Mutating a minibinder against a Spongiibacteraceae SET domain-containing protein

Target sequence: MAKCYQVGKSEIHGKGLFARQDIAQGALLGICATRAVNEAGLHTLTMSDGSLVDVTCSLKYINHHKSLNVIYYDDFSVVALRNISAGEELLHDYGDEWP

Starting binder: SSHFLFQRLMEVLKGGGPDVGMELFREFRKFIRQNGGDVSDEDIEEFLKSFPELKLDDEQKEEVLEVLKEYAKMFKEMAEEDADEDDDD

In silico complex, binder last:
């Protein structure tokens, strides 16, 4: 399956991830490849139990913003929170638990 | 297509908010992983029986089972298609 997102230049921070097509609410965008780590870094997620993982695939480029449109789950799935138009930047809120 | 499975689920459930649908799919992904990444139709039926928040009539149950079957196929394909992506940072 072709990915529904792509890396691009973000006005928020360096690189960002952008919708390649319209994405429906609830769509599974991808599954993060991860690596357990001892210290927080640039692409680190804090899990609900306090453990730390780095995202090692292109889903690491999803930037933080309070106007989030995607959710990371503890199973490393990334899911659309709402409908997202082609060309929109994908945004999440680091460290927040599930809604 | 797989993009609309959540919408199909929400149409069947009608009385639930999106949180129930998101939780059902989240628990189903966990179930698939616990079963080695592939699940039979019988496994999916057992999963749905065990999900405590849903009160489904027979028609709703059949429709949810079809959604979950398609979800499992999509999830397996997505997990198998993950190539390591270049880290250019």
């Amino acid at each position: 399956m072709a990915k529904c997102y792509q890396v691009g230049k973000s006005e928020i921070h360096g690189k960002g991830l952008f919708a390649r097509q319209d994405i429906a609410q609830g769509a599974l965008l991808g599954i993060c490849a991860t690596r357990a780590v001892n210290e927080a870094g640039l692409h680190t997620l804090t899990m609900s139990d306090g453990s730390l993982v780095d995202v090692t695939c292109s889903l690491k480029y999803i930037n933080h913003h309070k106007s989030l449109n995607v959710i990371y789950y503890d199973d490393f799935s990334v899911v659309a929170l709402r409908n997202i138009s082609a060309g929109e930047e994908l945004l999440h809120d680091y460290g927040d638990e599930w809604p | 297509s797989s993009h609309f499975l959540f919408q199909r689920l929400m149409e069947v459930l009608k009385g639930g908010g999106p949180d129930v649908g998101m939780e059902l799919f989240r628990e189903f992904r966990k179930f698939i992983r616990q079963n080695g990444g592939d699940v039979s139709d019988e496994d999916i039926e057992e999963f749905l029986k065990s999900f405590p928040e849903l009160k489904l009539d027979d028609e709703q149950k059949e429709e949810v089972l079809e959604v979950l079957k398609e979800y499992a196929k999509m999830f397996k394909e997505m997990a198998e298609e993950d190539a390591d992506e270049d880290d250019d940072d």

All structures and binding outcomes here are model predictions, and experiments might show something different.

Step 1. F75Y added a hydroxyl to a ring in the binder's helix 4 that rested against target L28 and I31. The variant ranked better than the starting binder and became the template, the best design so far. Y75 kept both contacts and made no new ones, so the contacts did not explain the gain.

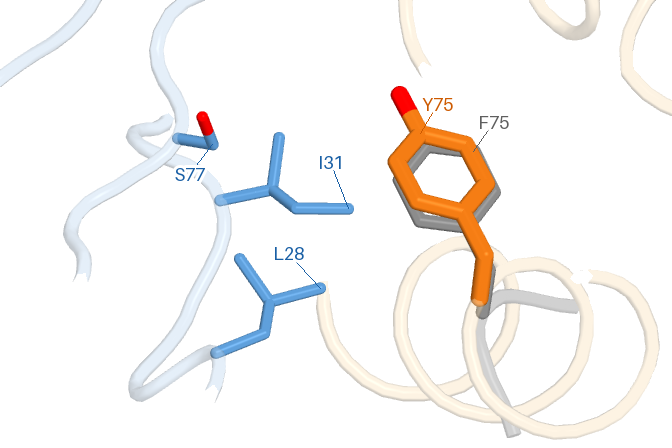
F75Y near target L28, I31 and S77, with the old side chain gray, the new one orange and target residues blue. In every panel, a dashed line is a polar contact in that particular model; only those that persist from model to model count as bonds in the text.

Step 2. M74W/E85Y replaced a helix 4 methionine lying on target L28 and a glutamate in the C-terminal tail that formed a salt bridge with target K3. By the score, the pair was far inferior and was dropped. The model could not place the binder reliably. Crowding by tryptophan or loss of the charge pair might have been responsible, but neither mutation was tested alone.

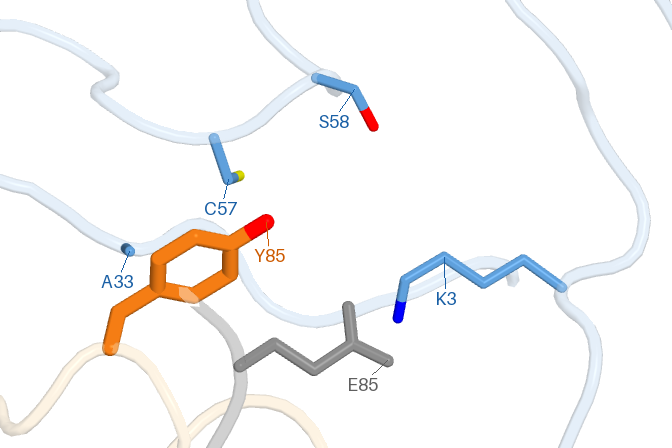
E85Y near target K3, A33, C57 and S58, with the variant laid onto the earlier pose.

Step 3. R29I changed a helix 2 arginine that formed a salt bridge with target D75 and both packed against and hydrogen-bonded to target S77. The model judged the variant much less likely to bind, and the template stayed. No dependable pose emerged, plausibly because isoleucine offers neither a charge nor a side-chain hydrogen bond.

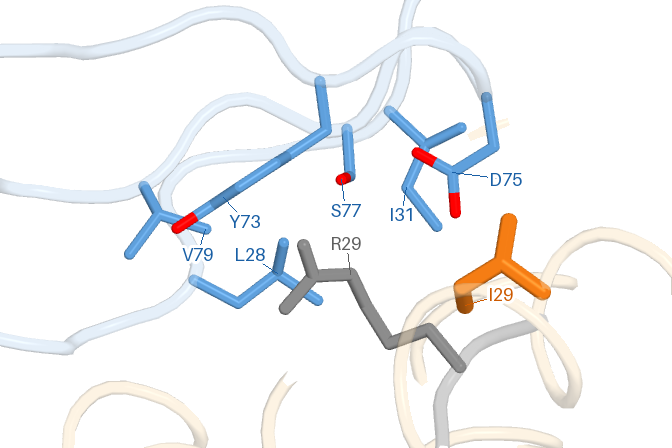
R29I near target Y73, D75, S77 and V79.

Step 4. R29L/A79G/D88A altered that same arginine, a helix 4 alanine grazing target I31, and a tail aspartate grazing target T56 and K60. This combination ranked far worse and was discarded. Its placement on the target was uncertain. Given step 3, losing R29 could have been enough, although glycine might also have loosened the helix.

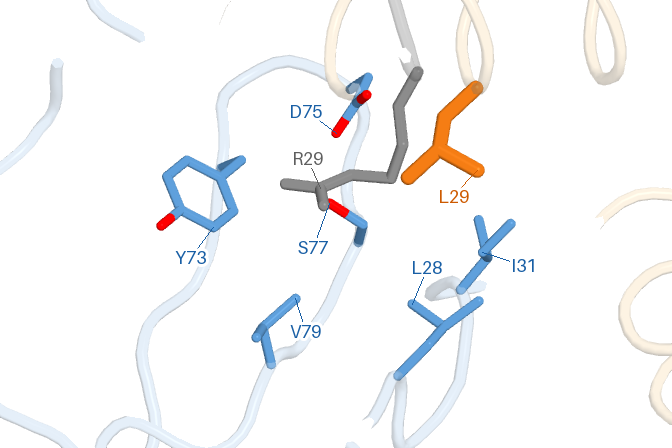
R29L near target L28, D75 and S77.

Step 5. R29Q put a neutral amide in place of the arginine that engaged target D75 and S77. The result was far inferior to the template by the score and was not kept. No binding pose could be trusted. Glutamine can donate hydrogen bonds but is shorter and uncharged, suggesting that polarity alone was insufficient.

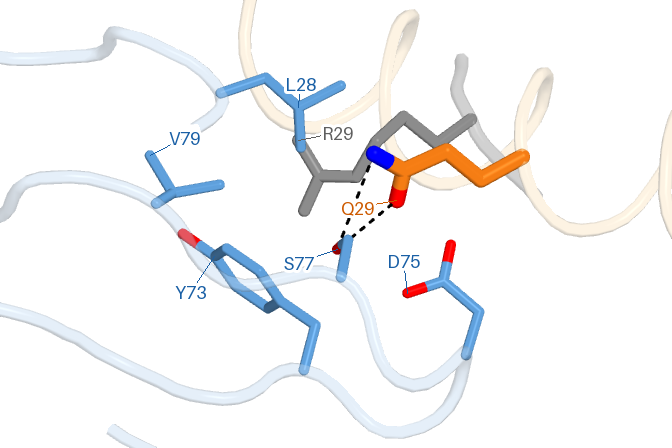
R29Q near target Y73, D75 and S77.

Step 6. R29K kept a positive charge at the position facing target D75 and S77. It ranked far worse, leaving the template unchanged. Even lysine gave no reliable pose, so the site probably needed arginine's reach and its flat guanidinium group, which can hydrogen-bond to an aspartate and a serine at once.

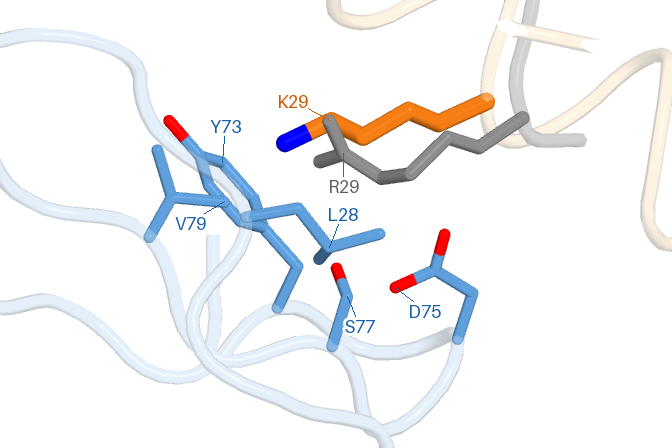
R29K near target Y73, D75 and S77, with the variant laid onto the earlier pose.

Step 7. H3W/D88Q changed both ends of the binder, where H3 brushed target A24 and D88 brushed target K60 (and T56). The score was about level, and the template was retained. W3 packed against target C4 and A27, Q88 grazed target K60 and Y61, and binder E85 gained a hydrogen bond to target S58. These contacts from presumably flexible ends seemed to add little.

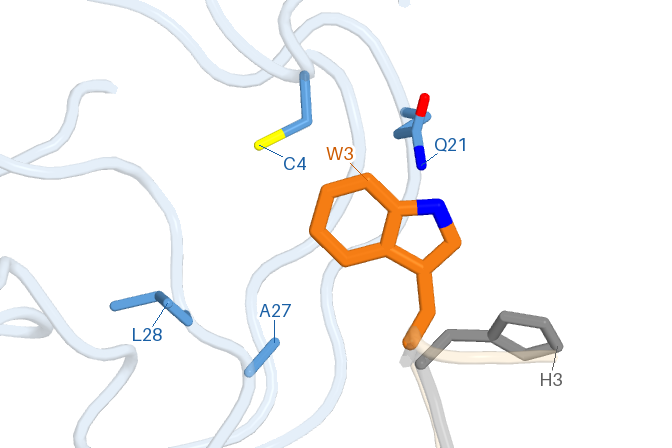
H3W near target C4, Q21, A27 and L28.

Step 8. D89L made the binder's last residue hydrophobic, replacing an aspartate in slight contact with target K60 and Y61. By the model, binding was about as likely as before, and the mutation was left out. L89 found no lasting partner, consistent with a tail tip that contributed little.

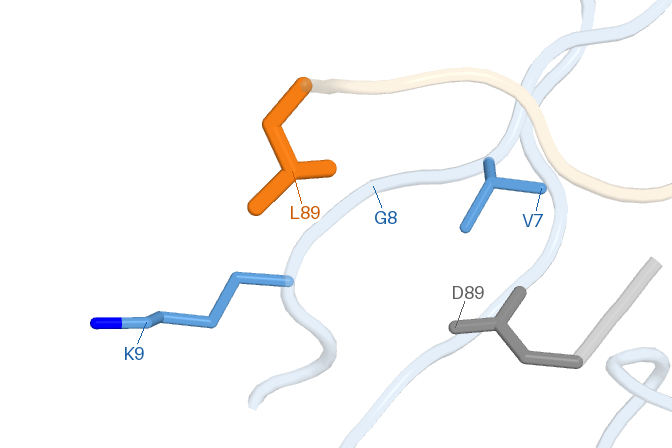
D89L near target V7, G8 and K9, with the old binder laid onto the new pose.

Step 9. D19K reversed the charge of a helix 2 residue that had no persistent contact with the target. The variant was superior by the score and became the template. K19 had no stable contact either, leaving the gain unexplained by contacts. A longer-range electrostatic effect was one possibility.

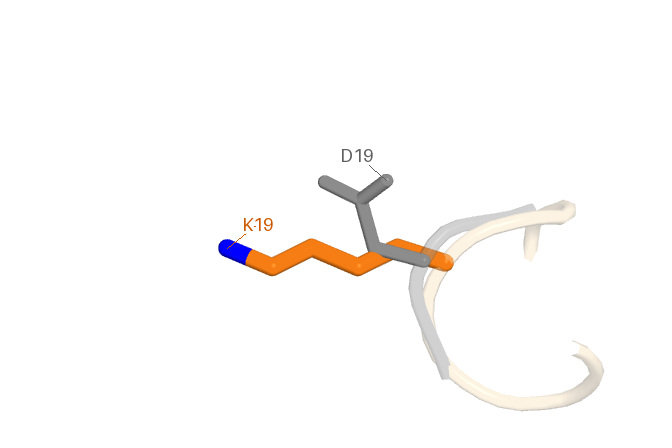
D19K, with no target residue close enough to be drawn.

Step 10. F6R/D86F replaced a helix 1 phenylalanine lying on target Q25 and G26 and a tail aspartate touching target A33. Binding became much less likely, by the model, and both mutations were dropped. R6 hydrogen-bonded to the backbone of target Q25 and still touched G26, while F86 only skimmed target T56. Binder R33 gained contact with target F76, but binder F4 lost target A24 and binder Y75 lost target L28. The loss of this packing may have outweighed the new hydrogen bond, though the mutations were not separated.

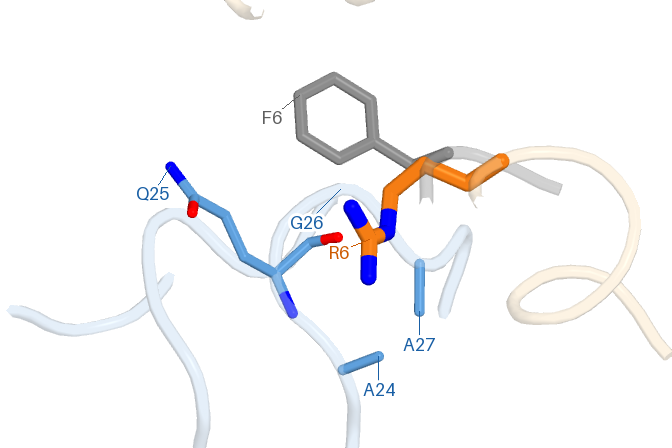
F6R near target A24, Q25, G26 and A27.

Step 11. E11A/D87A removed two acidic side chains, one in helix 1 without a steady partner and one in the tail that formed a salt bridge with target K60. The ranking hardly moved, so the template stood. A11 stayed clear of the target, and A87 settled against target C57 and S58. The salt bridge appeared dispensable, or the new packing made up for it.

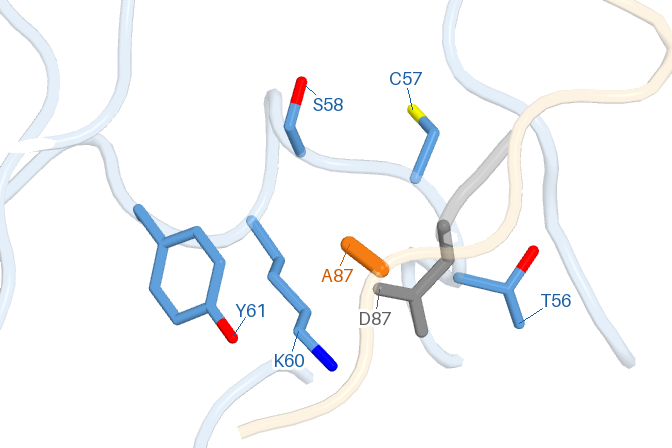
D87A near target T56, C57, S58 and K60.

Step 12. K30L swapped out a helix 2 lysine that only just reached target D75. The variant was comparable by the score and was not adopted. L30 made the same marginal contact, suggesting that the lysine's charge had done little for the interface.

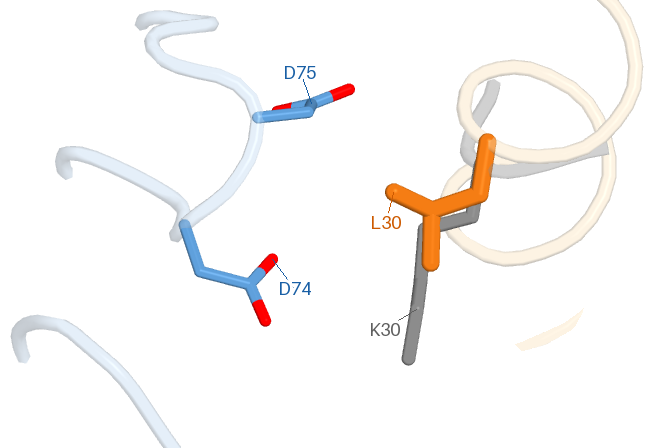
K30L near target D74 and D75.

Step 13. R26Y replaced a helix 2 arginine that packed against target Y73 and P99 and formed a salt bridge with target D74. It ranked about the same, and the template was kept. Y26 lay against target Y73, D74 and D75 and hydrogen-bonded to D74, while binder F4 lost target A24 and binder M22 lost target G26. Gains and losses may have cancelled, and this arginine, unlike R29, appeared replaceable.

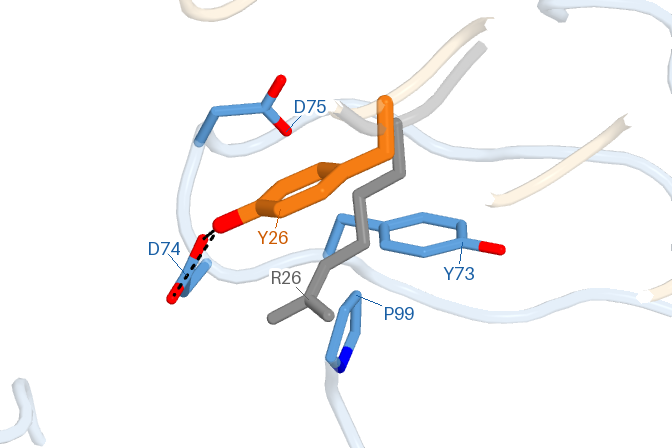
R26Y near target Y73, D74, D75 and P99.

Step 14. M22F/K30L changed two helix 2 residues, a methionine resting on target Q25, G26 and V79 and the lysine just reaching target D75. The model found this variant more likely to bind, and it became the template. F22 kept the methionine's partners and added target L81, while L30 remained marginal. Since K30L alone had been neutral, the gain probably came from the phenyl ring covering more of this hydrophobic patch.

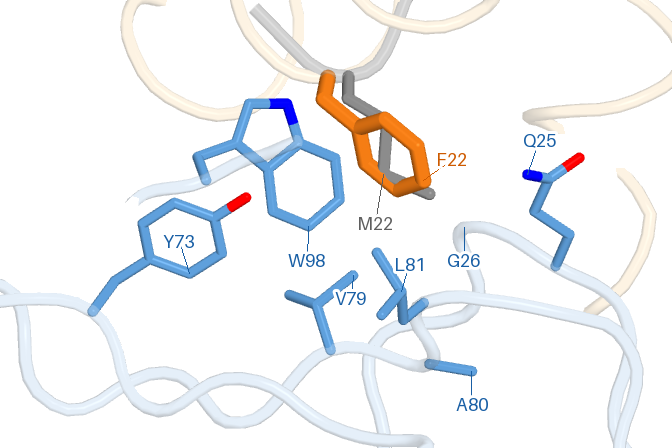
M22F near target Q25, G26, V79 and L81.

Step 15. R26A/A79L/D86E altered the arginine contacting target Y73 and D74, the alanine grazing target I31, and a tail aspartate that now had no steady partner. The combination ranked better, and all three were carried forward. A26 kept target Y73 but gave up the salt bridge, L79 packed against target I31, and E86 brushed target T56. Binder R29 and L30 gained packing on target D75, and binder R33 hydrogen-bonded to its backbone. Meanwhile, binder R29 lost target L28, and binder M78 lost target L29 and G30. A closer fit around target D75 and I31 may have helped, but no single mutation could be credited.

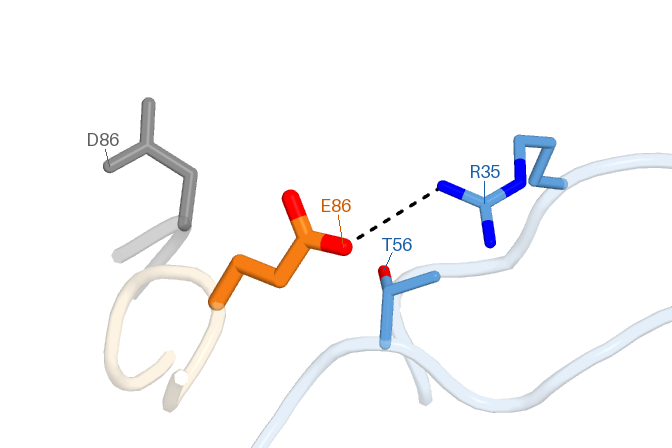
D86E near target R35 and T56.

Step 16. R29V/E85G replaced the arginine bound to target D75 and S77, along with a tail glutamate now only skimming target T56 and C57. The score marked the pair as far inferior, and it was discarded. The model found no convincing pose. As with the earlier substitutions at binder position 29, losing arginine was the likely cause, although E85G was not tested separately.

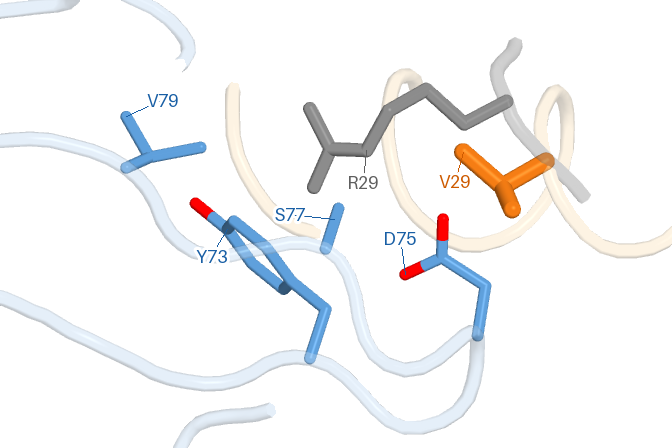
R29V near target Y73, D75, S77 and V79.

Step 17. D82Y placed an aromatic ring just past helix 4, where the aspartate had made slight contact with target K3. By the model, the variant was about equally likely to bind, and it was set aside. Y82 packed against target G30 and I31, and binder D87 formed a salt bridge with target K60. Again, extra contacts from the tail brought no evident benefit.

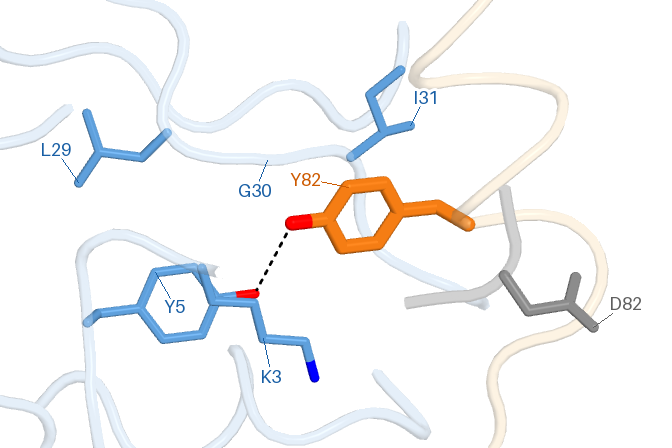
D82Y near target K3, Y5, G30 and I31.

Step 18. E23D/E86D/D87Y changed a helix 2 glutamate without a regular partner and two tail residues that each brushed target T56. The variant ranked roughly level with the template, which was retained. D23 and D86 made no persistent contacts, while Y87 lay against target T56 and C57, apparently too peripheral a contact to matter.

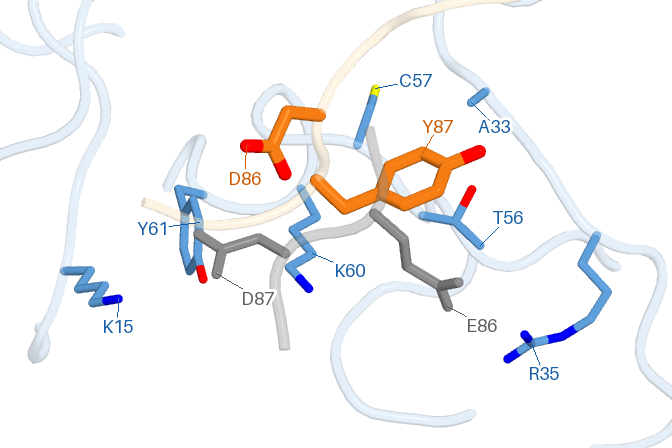
D87Y and E86D near target R35, T56, C57 and K60.

The best design overall came from step 15 and carried D19K/M22F/R26A/K30L/F75Y/A79L/D86E. It ranked far better than the starting binder and had a confidently predicted interface.

Final binder: SSHFLFQRLMEVLKGGGPKVGFELFAEFRLFIRQNGGDVSDEDIEEFLKSFPELKLDDEQKEEVLEVLKEYAKMYKEMLEEDADEEDDD

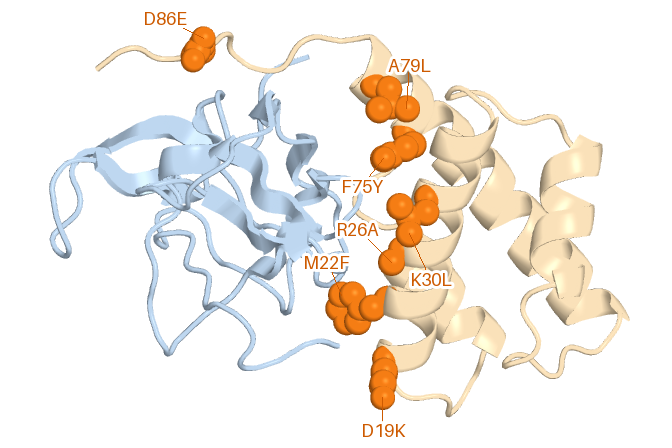
The final complex, with the target pale blue, the binder pale orange and side chains that differ from the start as orange spheres.

The predictions most clearly favored arginine at binder position 29, engaging target D75 and S77. No replacement tried, even lysine, gave a reliable pose. Around it, the final model had binder L30, R33 and Y75 also contacting target D75, the last two through hydrogen bonds. Position 26 needed no salt bridge, and alanine sufficed against target Y73.

On either side, the predictions favored hydrophobic and aromatic side chains. Binder F22 covered target Q25, G26, V79 and L81, beside F6 on target Q25 and G26 and F4 on target A24. Binder M74, Y75, M78 and L79 covered target L28 and I31. Tyrosine was preferred to phenylalanine at position 75, and lysine to aspartate at position 19, which touched target P99 in the final model.

Above all, the predictions argued against replacing R29. They also disfavored M74W/E85Y and F6R/D86F, though only as pairs, and gave little reason to add contacts from the binder's N-terminus or acidic tail.